The starting design is an antibody Fv set against the strands and loops of a bacterial translation elongation factor-like protein.

Target: MKGVRIGEVTNFFGKINVAVVKLTKELKVGDSVHFLGRNTDFQQNVTSMQVEHEAISVGKAGSEVAIKTTQRVRHGDSVYLLATEE

Starting design: VH: QVQLVQSGAEVKKPGASVKVSCKAFGYTFTSHYMHWVRQAPGQGLEWVGWIFPNDGFARYAQKFQGRVTMTRDTSISTAYMELSRLRSDDTAVYYCARGLPLEVLILDSWGQGTMVTVSS VL: DIQMTQSPSSVSASVGDRVTIACQASQYISKFLNWYQQRPGKAPQLLIYKASTLQSGVPSRFSGSGSGTDFTLTINSLQPEDFATYYCQQSYSALATFGGGTKLEIK

Folding the sequences together gives this model.
């Protein structure tokens, strides 16, 4: 299930597996997300976020956040917030 | 140089609550996640949850949801874990442990532990 | 939750031996697996993170390997201070889980 679109990848640093995501909706550490694009299709739990090299727990709509990723992502990939399992 | 110093041992009766503290030294308290991990006598490690001291946001293991509350006081660089409705199987050493900023679940520094004993 | 299974639960070995400890995740966790050492009566200490990266100050006789679901910790040429309990812990989810531990005892 894709969930609600909450952002887009604007950059990726492959040596440290960090994606920069421009958020259109709030994202929290612990949320599950789906990275989806032409060559990108995987889900992960958000285990870290940063703004300006400082850790954060909540990323606000309109901000760019750095997210540790489990796989490569690419500029333009969509980010979907997944519903919590019961 | 990083040091986490925990409050002393507690003895409680079933049904009571306990609040354990963890004071941080040697780093910026609000820059790192703080975890709580417990260990029953002779048993393994069990993750309880984490708090991010900057904003107070916390996540708990499902087993403890509804019984645990993690808080902090940034003015004294101290994290707290409160566990309510105690039962005998909550008897354990409770550790605080610091998580790294980029890899929150890598626990690189640990407190000395706080023994909590729950007995009738 | 992601279940972490360690084997064996205990192992008896001599100084100088090579020991391998296994850890298995109930689902794919990539390389997001950490190892901790706990000496008797002490708090745990981080030993290895992200499956194979040694924490600063950890002797090179320790090594970790694996990806996906199956991971190993290897100790080459055991020293007296290595007799301890070892725990794996997944960091793939923001809700951490630990393995049951492997106690390494002197023979």
């Amino acid at each position: 299930m894709k969930g609600v679109r909450i952002g887009e990848v604007t950059n990726f640093f492959g040596k440290i597996n960090v994606a920069v995501v421009k958020l259109t909706k709030e994202l929290k550490v612990g949320d599950s997300v789906h990275f989806l694009g032409r060559n990108t299709d995987f889900q992960q739990n958000v285990t870290s976020m940063q703004v300006e090299h400082e850790a954060i727990s909540v990323g606000k709509a309109g901000s760019e956040v750095a997210i540790k990723t489990t796989q490569r992502v690419r500029h333009g990939d969509s980010v979907y917030l997944l519903a919590t399992e019961e | 140089q990083v040091q986490l110093v925990q409050s002393g041992a507690e003895v409680k009766k079933p049904g009571a609550s306990v609040k354990v503290s963890c004071k941080a030294f040697g780093y910026t308290f609000t820059s790192h996640y703080m975890h709580w991990v417990r260990q029953a006598p002779g048993q393994g490690l069990e993750w309880v949850g984490w708090i991010f001291p900057n904003d107070g946001f916390a996540r708990y293991a499902q087993k403890f949801q509804g019984r645990v509350t993690m808080t902090r006081d940034t003015s004294i660089s101290t994290a707290y874990m409160e566990l309510s409705r105690l039962r005998s199987d909550d008897t354990a050493v409770y550790y605080c442990a610091r998580g790294l900023p980029l890899e929150v679940l890598i626990l690189d520094s640990w407190g000395q532990g706080t023994m909590v004993t729950v007995s009738s | 939750d992601i279940q972490m299974t360690q084997s064996p639960s205990s192992v008896s070995a001599s100084v100088g031996d090579r020991v391998t400890i296994a850890c298995q995740a109930s689902q794919y966790i990539s390389k997001f697996l950490n190892w901790y050492q706990q000496r008797p009566g002490k708090a745990p200490q981080l030993l290895i993170y992200k499956a194979s990266t040694l924490q600063s100050g950890v002797p090179s006789r320790f090594s970790g390997s694996g990806s996906g679901t199956d991971f190993t910790l290897t100790i080459n040429s055991l020293q007296p201070e290595d007799f301890a309990t070892y725990y794996c812990q997944q960091s793939y989810s923001a809700l951490a889980t630990f393995g049951g531990g492997t106690k390494l005892e002197i023979k």

Binder residues are marked HC (heavy chain) or LC (light chain), and unmarked residues belong to the target. Numbering runs sequentially along each chain. Every structure and outcome here is computed, and none is measured.

HC Tyr33 in CDR-H1 joins HC Trp50, HC Phe52 and HC Phe57 in CDR-H2 to cover target loops around Val29 and Ser57, while HC Arg59 pairs with Asp31. CDR-H3 lies across Thr47, Ser48, Gln50 and Lys68, and the light chain meets Asn45 and Thr70.

Q: What does the replacement HC Asn54Lys do in CDR-H2?

A: It is predicted to strengthen binding greatly. The asparagine has no lasting contact with the target, whereas lysine forms a salt bridge with Glu54, probably because it brings both reach and a positive charge. This mutant becomes the best design so far, and each mutant is built on and compared with whichever design holds that place.

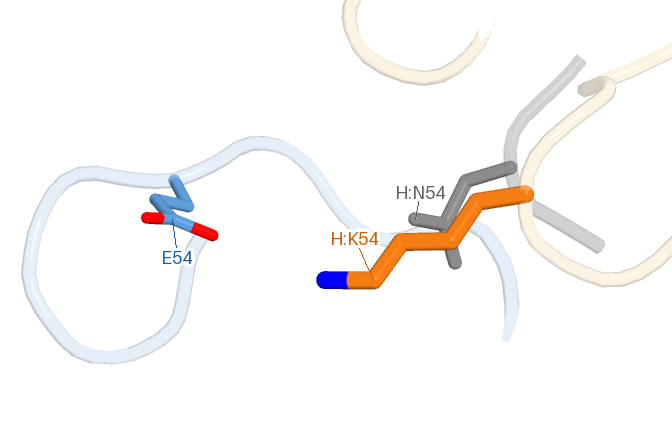
HC Asn54Lys beside target Glu54, with the old side chain gray, the new one orange and the target residue blue. Each close-up shows one of several predicted models, with close polar atoms joined by dashes; the text goes by what most predictions agree on, which may be fewer bonds.

Q: How does LC Phe32Glu, in CDR-L1, fare?

A: The modelled interaction gets stronger, and the replacement is kept. Although the phenylalanine meets Thr70 in the starting design, it has no consistent partner in the best design so far. Glutamate makes a salt bridge to Lys68, and HC Glu103 regains its packing against that lysine, which appears to suit a second acidic neighbour.

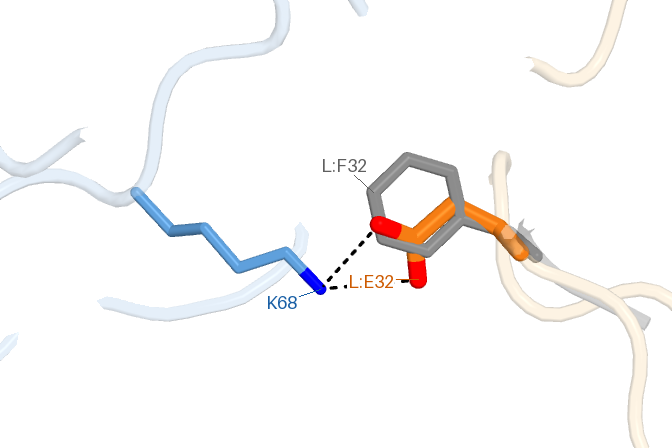
LC Phe32Glu with target Lys68.

Q: And HC Val104Pro, in CDR-H3?

A: This is expected to help, and it is carried forward. The valine by now only grazes Thr47, while proline rests against Ser48. Its ring restricts the backbone and may hold the loop in a shape that fits this strand.

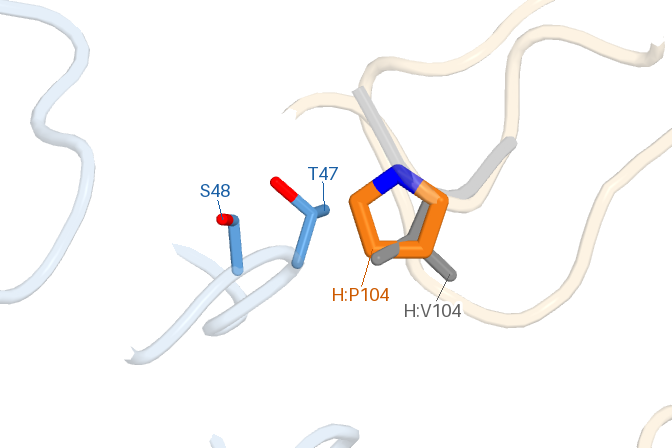
HC Val104Pro with target Thr47 and Ser48.

Q: What follows from HC Tyr33Arg in CDR-H1?

A: The mutant is predicted to bind far more weakly, so tyrosine stays. Tyrosine lies against Val29 and Ser57 and hydrogen-bonds to the Ile56 backbone; arginine merely brushes these and Thr47. HC Phe52 also loses Ser57, and HC Leu102 loses Ser48 and Gln50. A new hydrogen bond from HC Lys54 to the Ala55 backbone does not compensate. The aromatic ring seems to help seat the neighbouring loops.

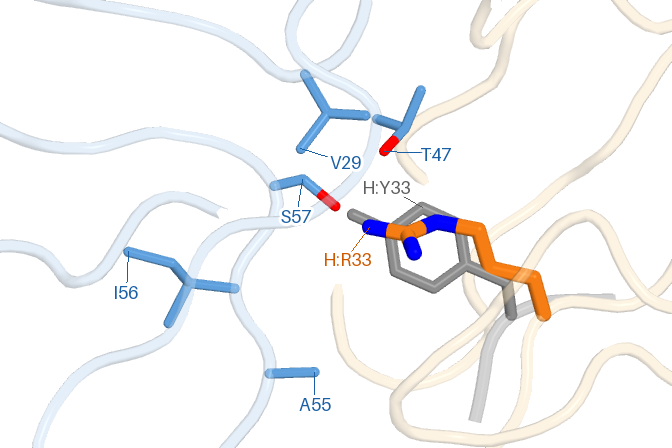
HC Tyr33Arg among target Val29, Thr47, Ala55, Ile56 and Ser57.

Q: Back in CDR-H3, what about HC Pro104Leu?

A: By the model, this mutant is less likely to bind, and proline remains. Leucine contacts Thr47 instead of Ser48, while HC Tyr33 loses its packing with Val29 and Ser57, and HC Glu103 with Lys68. A larger, more flexible residue may shift how the antibody sits.

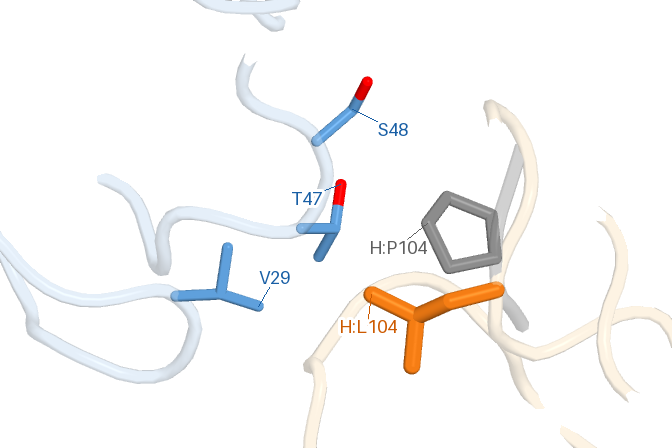
HC Pro104Leu with target Val29, Thr47 and Ser48.

Q: Which way does HC Lys54Tyr go?

A: It is expected to hurt, so lysine is retained. The salt bridge to Glu54 disappears, and tyrosine finds no stable contact in exchange. Both neutral residues seen here fall behind lysine, which points to charge as the useful property.

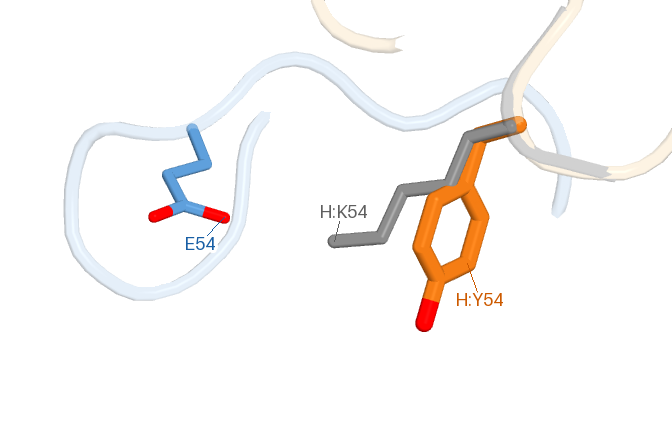
HC Lys54Tyr with target Glu54.

Q: Next door, what is the effect of HC Asp55Glu?

A: Predicted binding is about the same, and aspartate stays. Aspartate hydrogen-bonds to Ser57. The longer glutamate does too, and it also bonds to the backbone of Ser57 and Val58 and lies along Ile56, Ser57 and Val58. The contacts do not explain why these additions bring no gain.

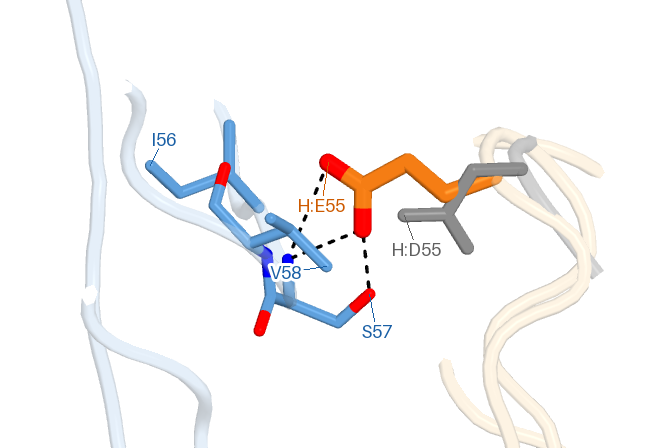
HC Asp55Glu with target Ile56, Ser57 and Val58.

Q: Suppose CDR-H2 takes HC Phe52Asp?

A: The modelled interaction gets much weaker, and the mutant is set aside. Phenylalanine covers Ala55, Ile56 and Ser57; with aspartate, the antibody cannot be placed reliably on the target. A small charged group is presumably a poor substitute for a broad nonpolar face.

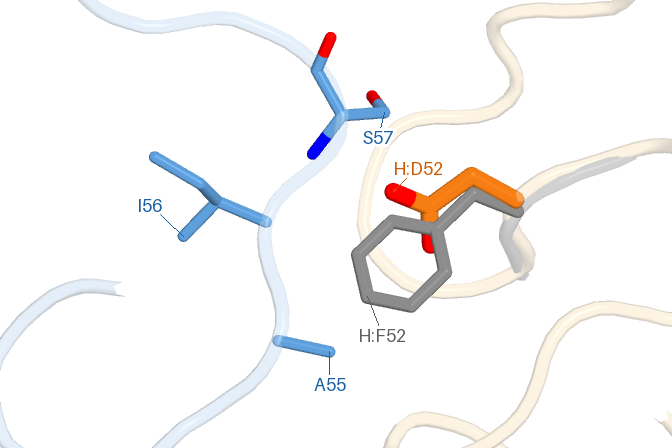
HC Phe52Asp laid onto the earlier design's pose, with target Ala55, Ile56 and Ser57.

Q: What does HC Pro101Val do in CDR-H3?

A: It leaves the modelled interaction essentially unchanged and is not adopted. Proline only skims Ala55, and valine only skims His53 and Ala55. Neither seems to contribute much directly.

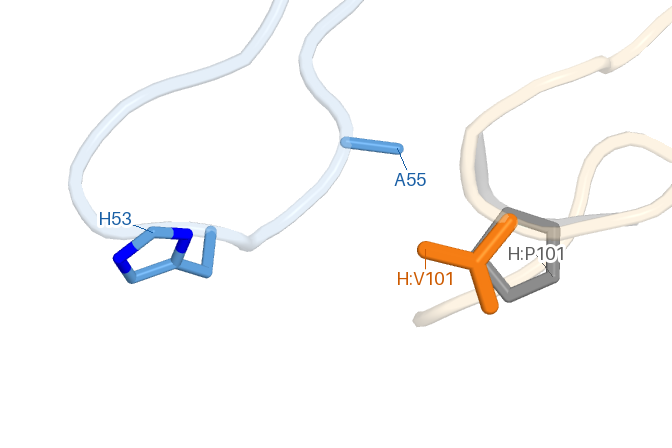
HC Pro101Val with target His53 and Ala55.

Q: How about LC Ser93Thr, in CDR-L3?

A: This is expected neither to help nor to hurt, so serine remains. Serine makes glancing contact with Asn45 and Thr47. Threonine, with its extra methyl group, sits more snugly against Asn45, but LC Ala94 loses its contact with Thr47. The two effects may cancel.

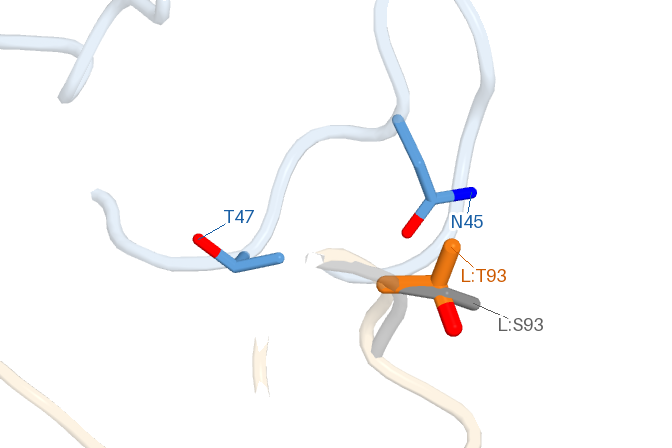
LC Ser93Thr with target Asn45 and Thr47.

Q: What comes of HC Arg59His in CDR-H2?

A: The replacement is predicted to weaken binding and is dropped. Arginine hydrogen-bonds to the Val29 backbone, lies over Gly30 and forms a salt bridge with Asp31. Histidine keeps only a faint touch on Gly30, probably because it is shorter and mostly uncharged.

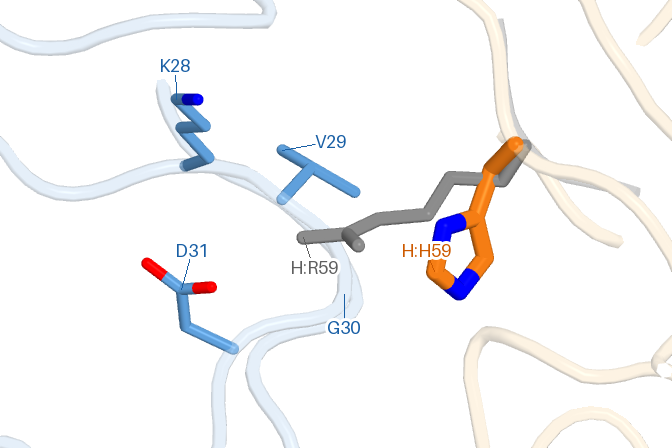
HC Arg59His with target Lys28, Val29, Gly30 and Asp31.

Q: And HC Arg59Trp, at the same position?

A: The model makes this mutant far less likely to bind, so arginine stays. No dependable arrangement of the complex emerges, leaving tryptophan's contacts unknown. It cannot reproduce the salt bridge to Asp31, and its rigid bulk may fit badly beside Val29 and Gly30.

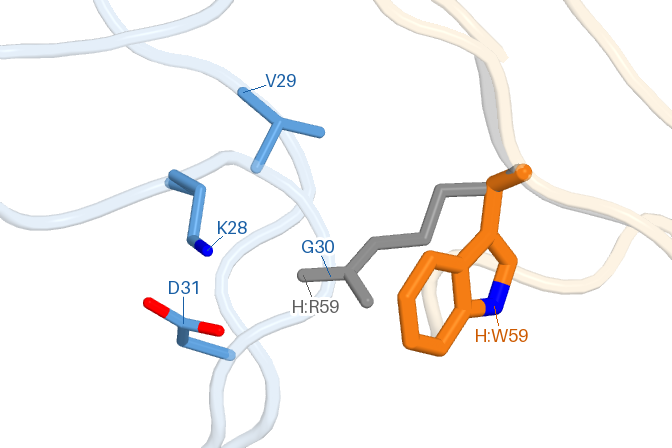
HC Arg59Trp laid onto the earlier design's pose, with target Lys28, Val29, Gly30 and Asp31.

Q: In CDR-L3, how does LC Tyr92Lys fare?

A: The mutant is predicted to bind more weakly and is not kept. Tyrosine leans against Thr70, whereas lysine gives up that contact and scarcely reaches Asn45 and Thr47. The flat ring likely offers a packing surface that a flexible, charged chain lacks.

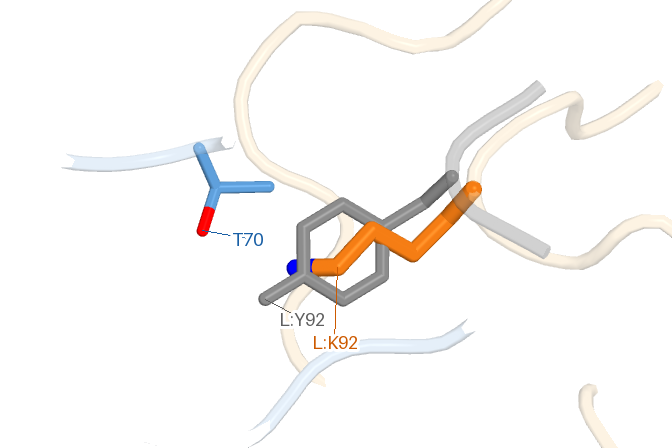
LC Tyr92Lys with target Thr70.

Q: What happens with HC Phe52Thr in CDR-H2?

A: It is expected to hurt badly, and phenylalanine is retained. The ring that spans Ala55, Ile56 and Ser57 is gone, and the antibody's placement becomes uncertain. Since neutral threonine suffers as aspartate does, the missing aromatic surface is a likelier cause than charge alone.

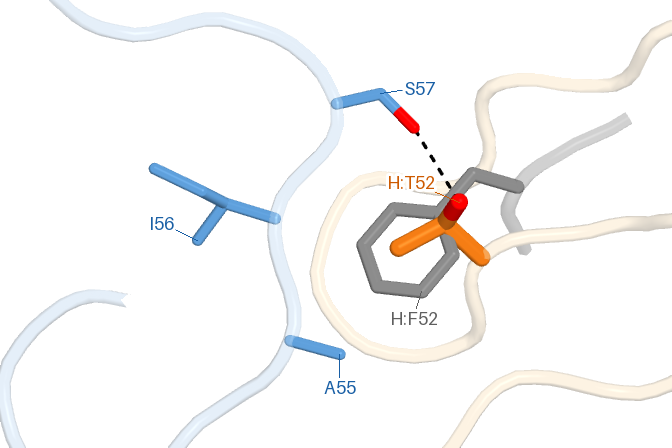
HC Phe52Thr laid onto the earlier design's pose, with target Ala55, Ile56 and Ser57.

Q: Which way does HC Leu102Pro go in CDR-H3?

A: The modelled interaction gets weaker, so leucine remains. The binder's backbone hydrogen bond to Ser48 survives, but the side-chain contact with Gln50 does not. Proline's compact ring probably lacks the reach.

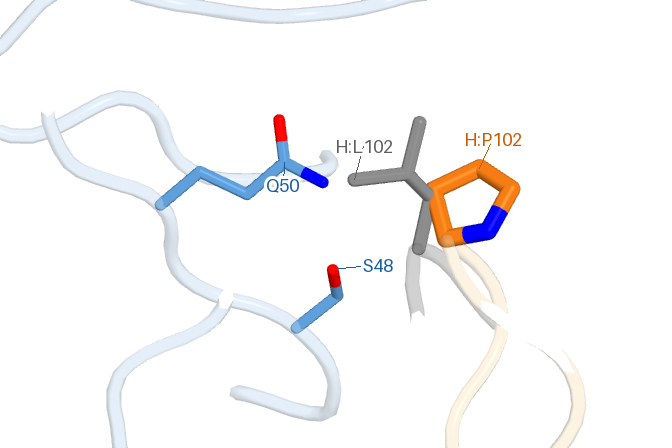
HC Leu102Pro with target Ser48 and Gln50.

Q: What about HC Tyr33Met in CDR-H1?

A: This replacement is predicted to weaken binding, and tyrosine stays. Methionine still nestles against Val29 but loses Ser57 and the hydrogen bond to the Ile56 backbone. Keeping some nonpolar packing may be why it costs less than arginine does here.

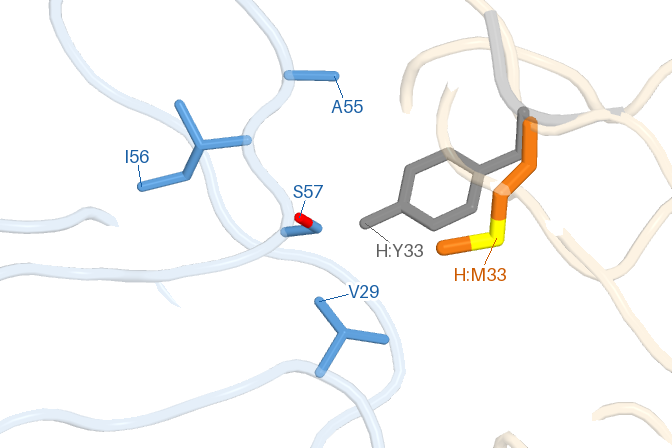
HC Tyr33Met with target Val29, Ala55, Ile56 and Ser57.

The best design overall carries HC Asn54Lys, LC Phe32Glu and HC Val104Pro. It is predicted to bind far more tightly than the starting design, and its interface is modelled with confidence.

Final design: VH: QVQLVQSGAEVKKPGASVKVSCKAFGYTFTSHYMHWVRQAPGQGLEWVGWIFPKDGFARYAQKFQGRVTMTRDTSISTAYMELSRLRSDDTAVYYCARGLPLEPLILDSWGQGTMVTVSS VL: DIQMTQSPSSVSASVGDRVTIACQASQYISKELNWYQQRPGKAPQLLIYKASTLQSGVPSRFSGSGSGTDFTLTINSLQPEDFATYYCQQSYSALATFGGGTKLEIK

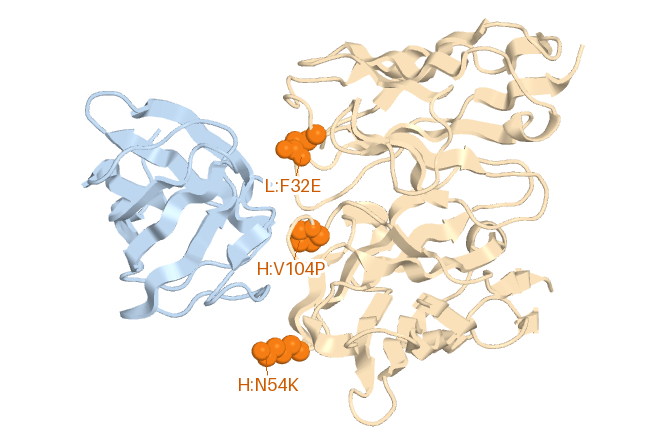
The whole final complex, with the target pale blue, the binder pale orange and the side chains that differ from the start as orange spheres.

Against this target, the predictions favor opposite charges at three places: lysine at HC 54 for Glu54, arginine at HC 59 for Asp31, and glutamate at LC 32, alongside HC Glu103, for Lys68. LC Lys50 also sits near Lys68, a possible repulsion that no mutant tests.

They also favor aromatic faces on the target's loops: phenylalanine at HC 52 over Ala55 to Ser57, tyrosine at HC 33 for both packing and its bond to the Ile56 backbone, and tyrosine at LC 92 against Thr70. In CDR-H3, they prefer proline at HC 104 beside Ser48 and leucine at HC 102 reaching Gln50.

The modest replacements at HC 55, HC 101 and LC 93 make little predicted difference, even where they add contacts. The ones to avoid most, by the model, are small polar residues at HC 52, arginine at HC 33 and tryptophan at HC 59.